Client: The target is a DUF4878 domain-containing protein from an unclassified Paenibacillus, and the binder is a 79-residue minibinder.

Target sequence: MLDGFRTIKQQKLSDDPELNSVVVSYLDDFNDIYKWSEYASDDFIAKVYMWCSGDTSESKTIDEMKALYAEISKETANITDYEINEMNKINADEYEVVVYRSWDNGSDDTAVYSMIKMDGVWKVDDRY

Starting design: SIEEILSKLSEEELKELLEEIRDFFSELYEEFFSGSGGGQLTAEEARERWKEFEKKYKKADEELEPVQKALKKLLRERQ

The two are predicted to dock like this:
Amino acid sequence: MLDGFRTIKQQKLSDDPELNSVVVSYLDDFNDIYKWSEYASDDFIAKVYMWCSGDTSESKTIDEMKALYAEISKETANITDYEINEMNKINADEYEVVVYRSWDNGSDDTAVYSMIKMDGVWKVDDRY
Amino acid sequence: SIEEILSKLSEEELKELLEEIRDFFSELYEEFFSGSGGGQLTAEEARERWKEFEKKYKKADEELEPVQKALKKLLRERQ
Repeated sequence: MLDGFRTIKQQKLSDDPELNSVVVSYLDDFNDIYKWSEYASDDFIAKVYMWCSGDTSESKTIDEMKALYAEISKETANITDYEINEMNKINADEYEVVVYRSWDNGSDDTAVYSMIKMDGVWKVDDRY
Repeated sequence: SIEEILSKLSEEELKELLEEIRDFFSELYEEFFSGSGGGQLTAEEARERWKEFEKKYKKADEELEPVQKALKKLLRERQ
């Protein structure tokens, strides 16, 4: 269920509606890896798992990584709002997306995401 | 050697050490995201802050990887 307050407000969207839909869906579902992972590449899921766990081994499946991340993230803050500040085209199959995020612990930050078109489908592939 | 020192620990103690290392990484991750903030940043400022995280992560990984490898090896071999 989308929060109409967050998804309708003044977001700086691209001229590609499929890309915009993926970015908004990823952000709307950010607090649940079983949902946001549908909009992300396996490589990105593995990176997020690695960053939060320190596990660089190749012994786990993507499903195992999701389960462990979900467990770790139960004790971490959740986003309560976001603002898409920029969507910058790098090429036909790659965008950079700059997102301001508010967290339920009162903190806020800015993240830069790499969006890649893979087999005709936009995915979150990296952050930097 | 790290493996020789760790081999003297029980299976339970080896598992506890792996969990402590995982907790260290999750705390580092949270510090740079939800815990530390940064506010509204430009793309370039956000990339610079992320580079600081990557430096700390890489240093911790390099220092802890031999320990993690030894712990996993010892646990696979079983005590």

How does the design sit?

Consultant: Every structure and binding outcome here is computed rather than measured. The binder's second and third helices meet the target around its Trp51, against which binder Tyr29, Trp50, Phe53 and Tyr57 pack. The connecting loop hydrogen-bonds along the target strand from Ser107 to Thr110. Binder Arg47 and Lys72 form salt bridges with target Glu96 and Asp55, respectively.

Client: The first trial changes glutamate 30, a loop residue resting on target Thr76, to proline. Is complex formation favoured or disfavoured?

Consultant: Favoured, in the prediction, so the mutation is carried forward. Pro30 has no lasting target contact, but binder Glu31 gains salt bridges with target Arg101 and Arg127, and binder Phe32 meets target Cys52. Binder Ser34 loses target Trp103 and Asn105. Proline restricts the backbone, which may help the loop present its neighbours.

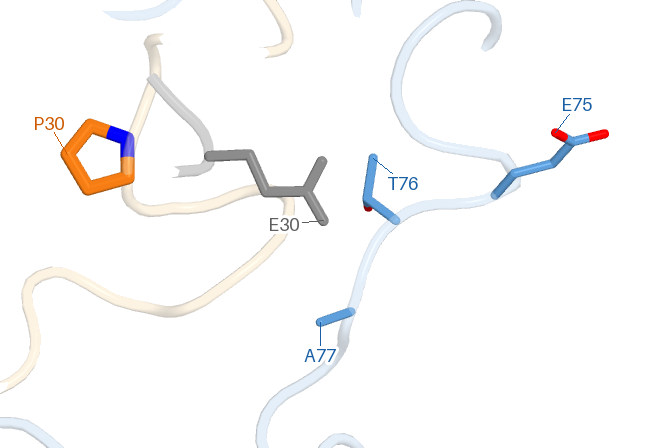
Glutamate 30 (gray) to proline (orange), with target Glu75, Thr76 and Ala77 in blue. Here and below, any dashes link polar atoms that lie close in one sampled model; some don't hold up in repeat predictions, and the text doesn't count them.

Client: Binder Arg47, in the third helix, pairs with target Glu96 and lies against Val112 and Tyr128. What does arginine 47 to tyrosine do to the interaction?

Consultant: It is predicted to loosen it greatly, leaving no reliable placement for the binder. Losing the positive charge opposite the glutamate is a likely cause.

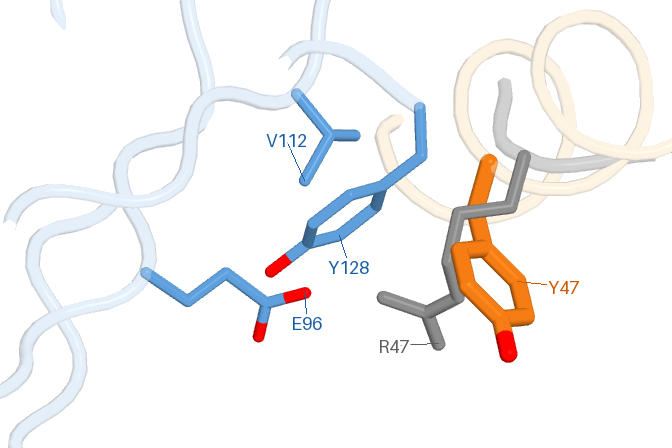
Arginine 47 to tyrosine, overlaid on the earlier pose, with target Glu96, Val112 and Tyr128.

Client: Next come glycine 35 to serine, glycine 39 to histidine, alanine 43 to methionine and arginine 47 to tyrosine. The loop's Gly39 makes backbone hydrogen bonds with target Asp108 and Thr110, while binder Gly35 and Ala43 only graze the surface. Would this bind weaker than the best design so far, or stronger?

Consultant: Much weaker is the prediction, with no dependable pose. Tyr47 does that alone, so the other mutations cannot be judged.

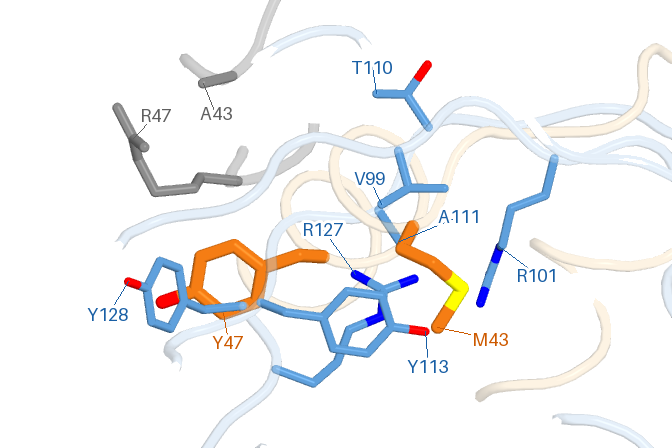
Alanine 43 to methionine and arginine 47 to tyrosine, overlaid on the earlier pose, with target Thr110, Arg127 and Tyr128.

Client: With arginine 47 to leucine, again replacing the partner of target Glu96, is the variant going to bind worse?

Consultant: Yes, far worse by prediction, and its placement is uncertain. Neither an aromatic nor an aliphatic replacement serves, suggesting that hydrophobic packing cannot substitute for arginine's charge and reach.

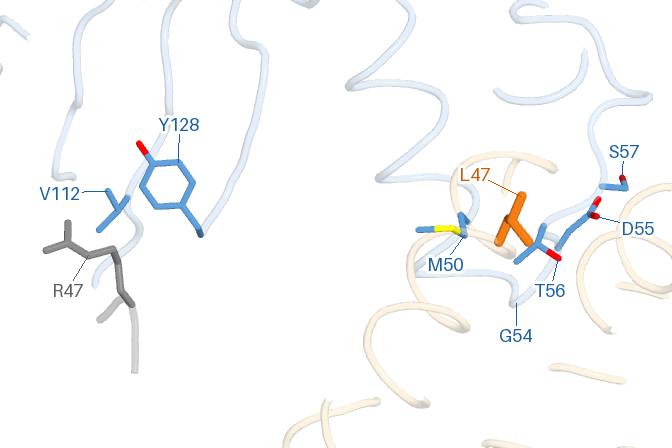
Arginine 47 to leucine, overlaid on the earlier pose, with target residues including Val112 and Tyr128.

Client: Binder Phe53, in the third helix, leans on target Trp51. Does phenylalanine 53 to leucine favour or disfavour the complex?

Consultant: It strongly disfavours the modelled complex, which has no trustworthy arrangement. Leucine is hydrophobic too, so the missing feature may be the flat ring against the tryptophan.

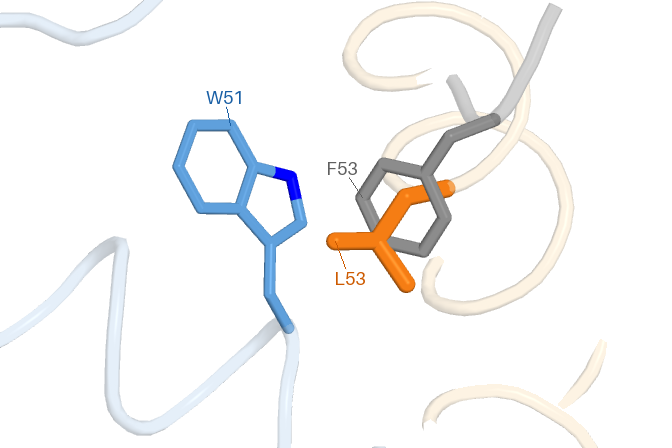
Phenylalanine 53 to leucine, overlaid on the earlier pose, with target Trp51.

Client: Say what phenylalanine 53 to valine, at that same contact, does to the interaction.

Consultant: It loosens the predicted interaction severely, and no clear pose emerges. Valine also lacks a ring, is shorter still and suits helices poorly, all of which could contribute.

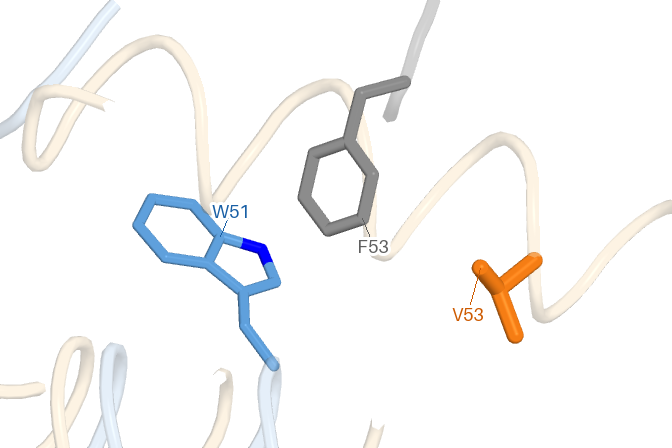
Phenylalanine 53 to valine, overlaid on the earlier pose, with target Trp51.

Client: A turn along that helix, Tyr57 touches target Met50, Trp51 and Gly54 and hydrogen-bonds to the Met50 backbone. Would tyrosine 57 to proline bind weaker or stronger?

Consultant: Far weaker is expected, with no convincing placement. Proline removes the aromatic ring and probably distorts the helix.

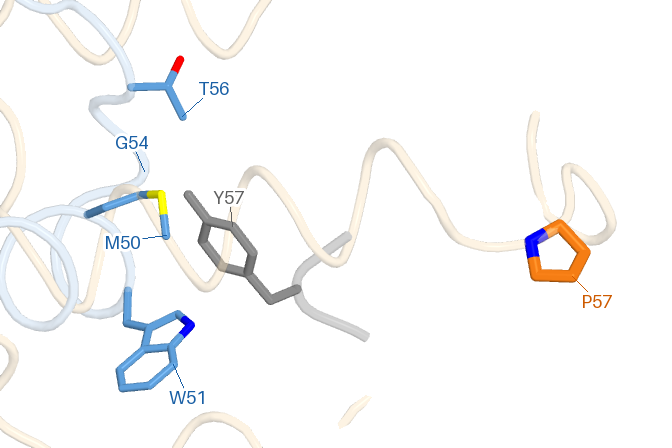
Tyrosine 57 to proline, overlaid on the earlier pose, with target Met50, Trp51 and Gly54.

Client: Now take glutamate 31 to tyrosine, glycine 37 to lysine, tyrosine 57 to histidine and lysine 72 to asparagine. Besides the ring on target Met50, these replace the partners of target Arg101, Arg127 and Asp55, and a glycine skimming Asp108. Will binding be worse?

Consultant: Yes, much worse in the prediction. Tyr31 and Asn72 lose the salt bridges, and Lys37 only brushes target Asp108. His57 still packs against target Met50 and Trp51, bonding to their backbones. The lost charge pairs are plausible causes, though none is tested alone.

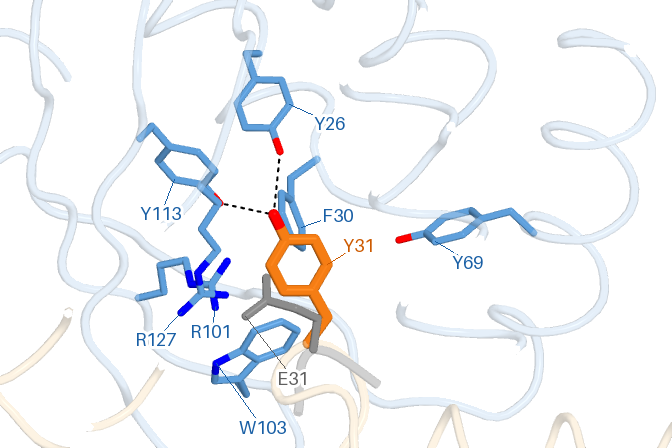
Glutamate 31 to tyrosine, with target residues including Arg101, Trp103 and Arg127.

Client: Binder Gln40 contacts target Asn85 and Tyr100, binder Leu41 holds target Thr110, and binder Gln68 bonds to target Gly54. Is the complex favoured by glutamine 40 to phenylalanine, leucine 41 to lysine, tyrosine 57 to histidine and glutamine 68 to lysine?

Consultant: Heavily disfavoured, as computed, with no reliable contacts to explain why. Both His57 variants fare badly, which casts suspicion on it without isolating it.

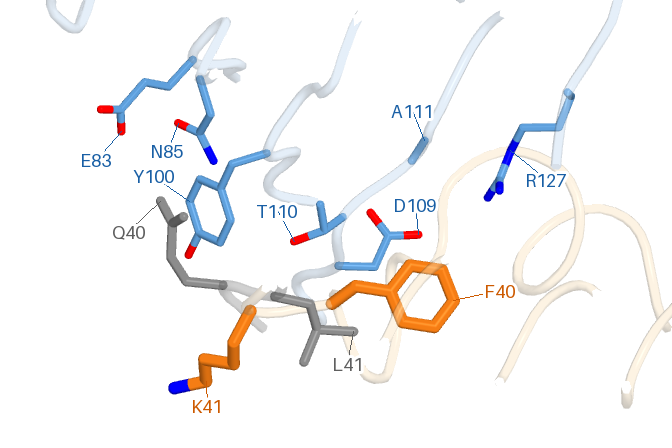
Glutamine 40 to phenylalanine and leucine 41 to lysine, overlaid on the earlier pose, with target Asn85, Tyr100 and Thr110.

Client: Another trial combines glutamine 40 to arginine, aspartate 61 to asparagine, glutamine 68 to asparagine and leucine 71 to isoleucine. In the third helix, Asp61 grazes target Gly54 and Thr56, and Leu71 has no consistent contact. What happens to the interaction?

Consultant: Nothing notable; the predicted interaction holds, and the mutations are not kept. Arg40 trades the hydrogen bond to target Asn85 for a salt bridge with Glu83, while the shorter Asn68 loses the bond to target Gly54. Gain and loss may cancel.

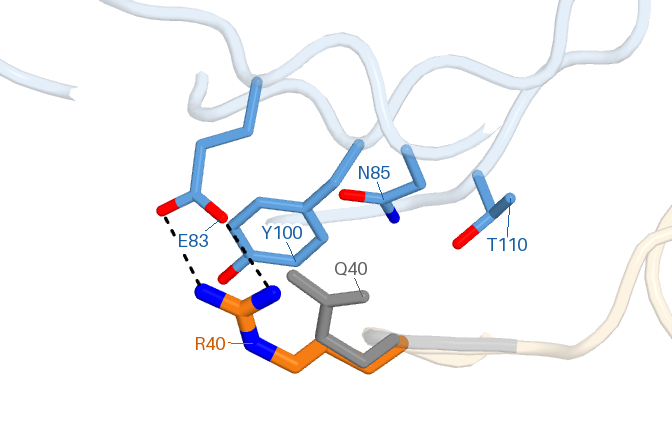
Glutamine 40 to arginine, with target Glu83, Asn85 and Tyr100.

Client: The loop's Tyr29 rests on target Trp51 and Cys52, and binder Ala43 skims target Glu96, Val98 and Val112. Would tyrosine 29 to tryptophan, alanine 43 to tyrosine, phenylalanine 53 to lysine and glutamine 68 to alanine bind weaker or stronger?

Consultant: Much weaker, according to the prediction. Tyr43 packs against those three target residues and bonds to Glu96, but Trp29 and Lys53 lose target Trp51, and Ala68 loses target Gly54. Removing binder Phe53 may be enough, given its single mutations.

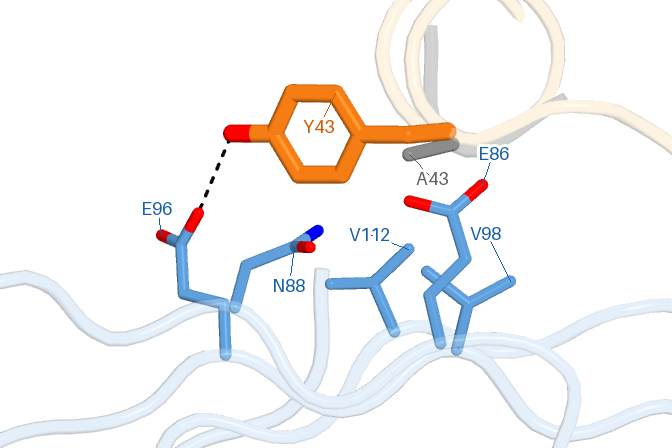
Alanine 43 to tyrosine, with target Glu96, Val98 and Val112.

Client: Is aspartate 61 to phenylalanine, at the light contact with target Gly54 and Thr56, going to bind worse?

Consultant: No, predicted binding is about equal, and the best design so far stands. Phe61 packs against both residues, but this patch apparently offers little reward for a ring.

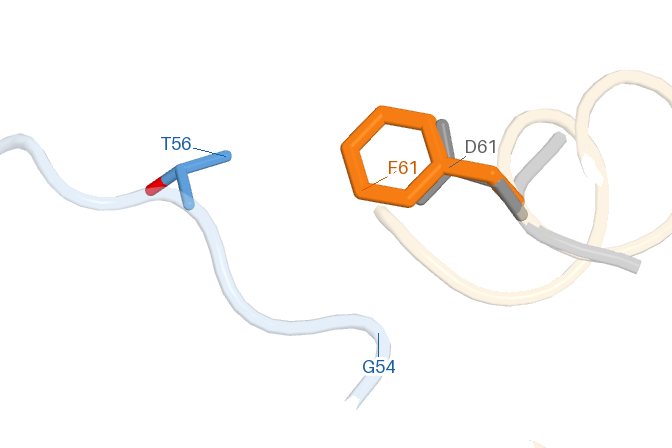
Aspartate 61 to phenylalanine, with target Gly54 and Thr56.

Client: In the third helix, Trp50 touches target Trp51, Arg127 and Tyr128 and bonds to the Arg127 backbone, while binder Glu54 hardly reaches target Trp51. Do tyrosine 29 to tryptophan, glutamine 40 to lysine, tryptophan 50 to valine and glutamate 54 to tryptophan favour the complex?

Consultant: They are predicted to disfavour it sharply. Trp29 and Trp54 contact target Trp51, and Lys40 pairs with target Glu83, but Val50 keeps only target Tyr128. Valine probably leaves a gap, although the other mutations may contribute.

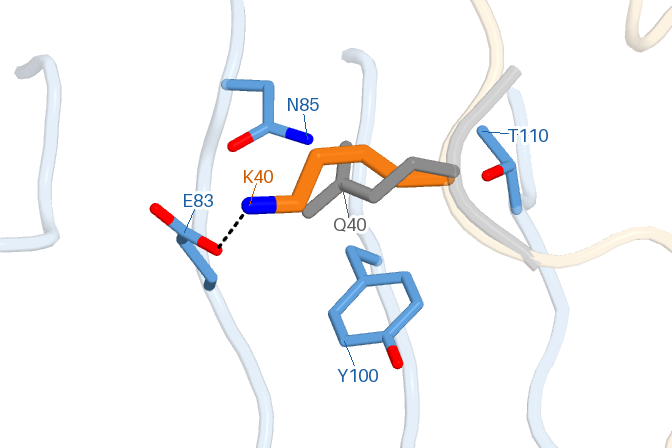
Glutamine 40 to lysine, with target Glu83, Asn85 and Tyr100.

Client: What does tryptophan 50 to tyrosine alone, between target Trp51 and Arg127, do to the interaction?

Consultant: It greatly loosens the modelled interaction. Tyr50 still lies against target Arg127 and Tyr128, but loses Trp51 and the backbone hydrogen bond. Tryptophan's double ring seems necessary to span the site.

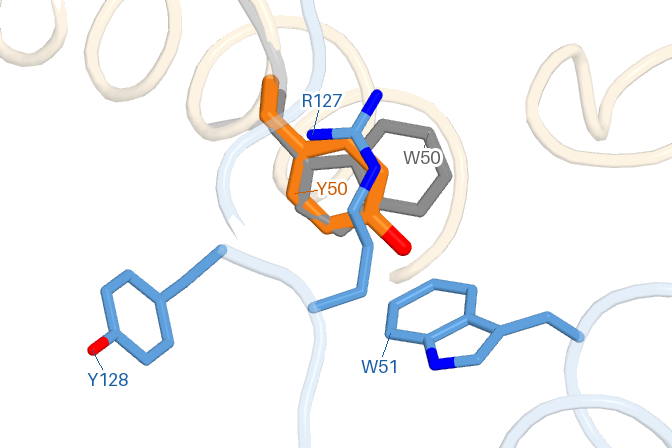
Tryptophan 50 to tyrosine, with target Trp51, Arg127 and Tyr128.

Client: Binder Ser36 bonds to target Asp109, on the strand beside the loop glycines. Would serine 36 to lysine, glycine 37 to proline, glycine 39 to tyrosine and arginine 47 to valine bind weaker or stronger?

Consultant: Far weaker, as modelled, with no settled pose. Losing binder Arg47 could explain it, and replacing flexible glycines may also strain the loop.

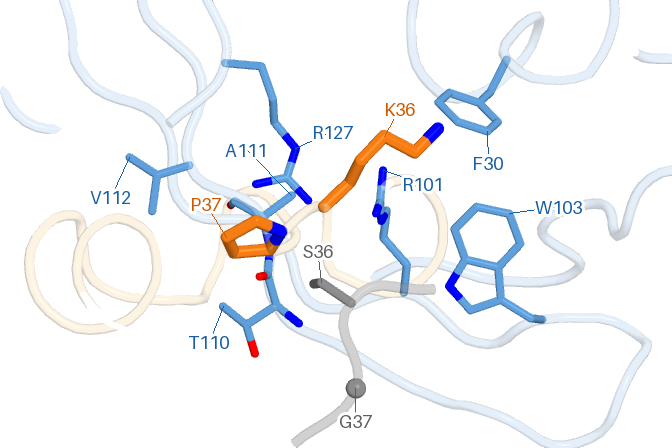
Serine 36 to lysine and glycine 37 to proline, overlaid on the earlier pose, with target Arg101, Trp103 and Thr110.

Client: In the loop, Phe33 contacts target Thr76 and Asn105, and binder Ser34 bonds to target Ser107. With phenylalanine 33 to glutamine, serine 34 to alanine, glutamine 40 to arginine and tyrosine 57 to phenylalanine, is binding going to be worse?

Consultant: No, it is predicted to be better, and all four are carried forward. Gln33 has no lasting contact. Ala34 keeps the bond to target Ser107 and adds packing and a backbone hydrogen bond with Trp103. Arg40 pairs with target Glu83, and Phe57 retains tyrosine's packing without its hydrogen bond. The new contacts may outweigh the losses, but no single mutation can take the credit, and Arg40 also appears in a neutral trial.

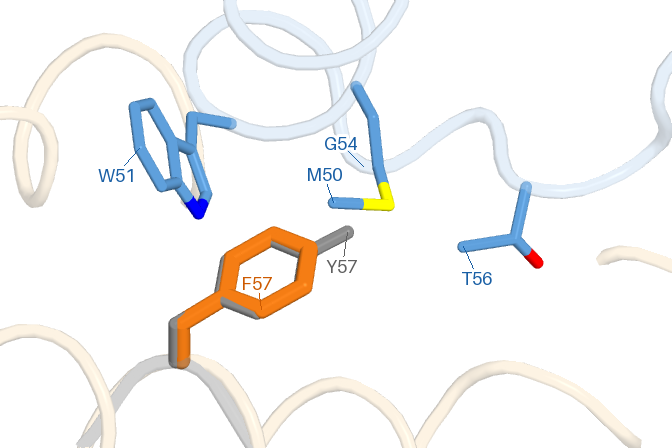
Tyrosine 57 to phenylalanine, with target Met50, Trp51 and Gly54.

Client: Binder Arg22, in the second helix, lies against target Ser53 and Ile72. Is the complex favoured or disfavoured by arginine 22 to tryptophan, glutamate 31 to leucine, glycine 39 to glutamate and phenylalanine 57 to glutamate?

Consultant: Strongly disfavoured in the prediction, without a credible pose. Leu31 cannot form salt bridges, Glu39 might repel target Asp108, and Glu57 would put charge on a hydrophobic patch. Any of these could matter.

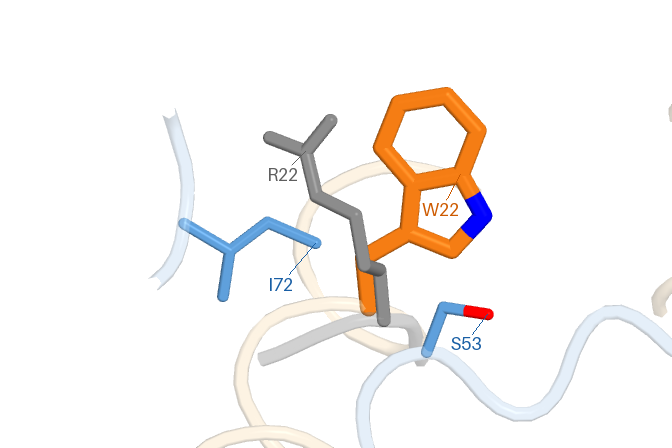
Arginine 22 to tryptophan, overlaid on the earlier pose, with target Ser53 and Ile72.

Client: The loop's Leu41 holds target Thr110 through packing and a backbone hydrogen bond. Say what leucine 41 to alanine does.

Consultant: Nothing notable; the computed interaction holds, and leucine stays. Ala41 loses the packing but keeps the bond, suggesting that the side chain adds little.

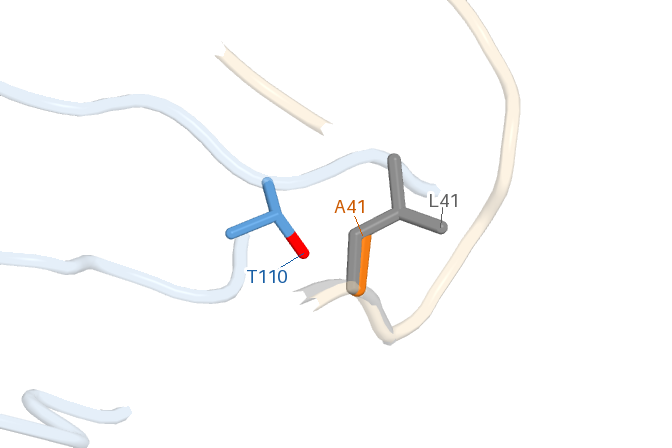
Leucine 41 to alanine, with target Thr110.

Client: Which design is best overall?

Consultant: The one with glutamate 30 to proline, phenylalanine 33 to glutamine, serine 34 to alanine, glutamine 40 to arginine and tyrosine 57 to phenylalanine. It is predicted to bind far better than the start, with a confidently modelled interface.

Final design: SIEEILSKLSEEELKELLEEIRDFFSELYPEFQAGSGGGRLTAEEARERWKEFEKKFKKADEELEPVQKALKKLLRERQ

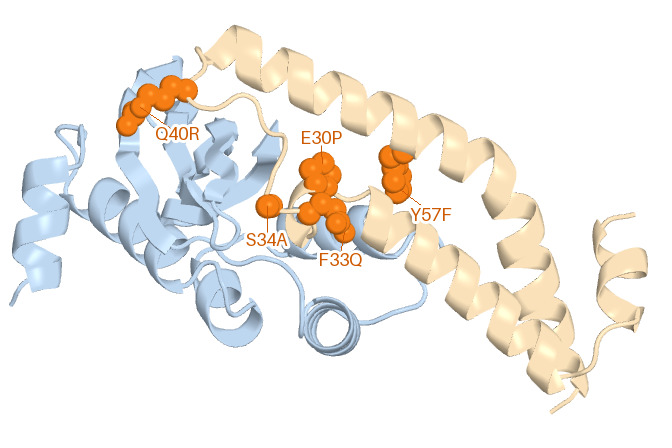
The final complex, with the target pale blue, the binder pale orange and the mutated side chains as orange spheres.

Client: What does this target want from a binder?

Consultant: The predictions favour an aromatic cluster around target Trp51, with tryptophan at binder position 50, phenylalanine at 53, and phenylalanine or tyrosine at 57. They also favour binder Arg47 opposite target Glu96.

In the loop, they favour Pro30 and a backbone free to bond along the target strand. Binder Glu31 facing target Arg101 and Arg127, and binder Ala34 and Arg40 facing target Trp103 and Glu83, look useful too, though they are only tested in combinations.

Binder positions 41 and 61 tolerate the single mutations tried. Avoid shrinking or charging the aromatic cluster, replacing Arg47, or putting proline within the third helix.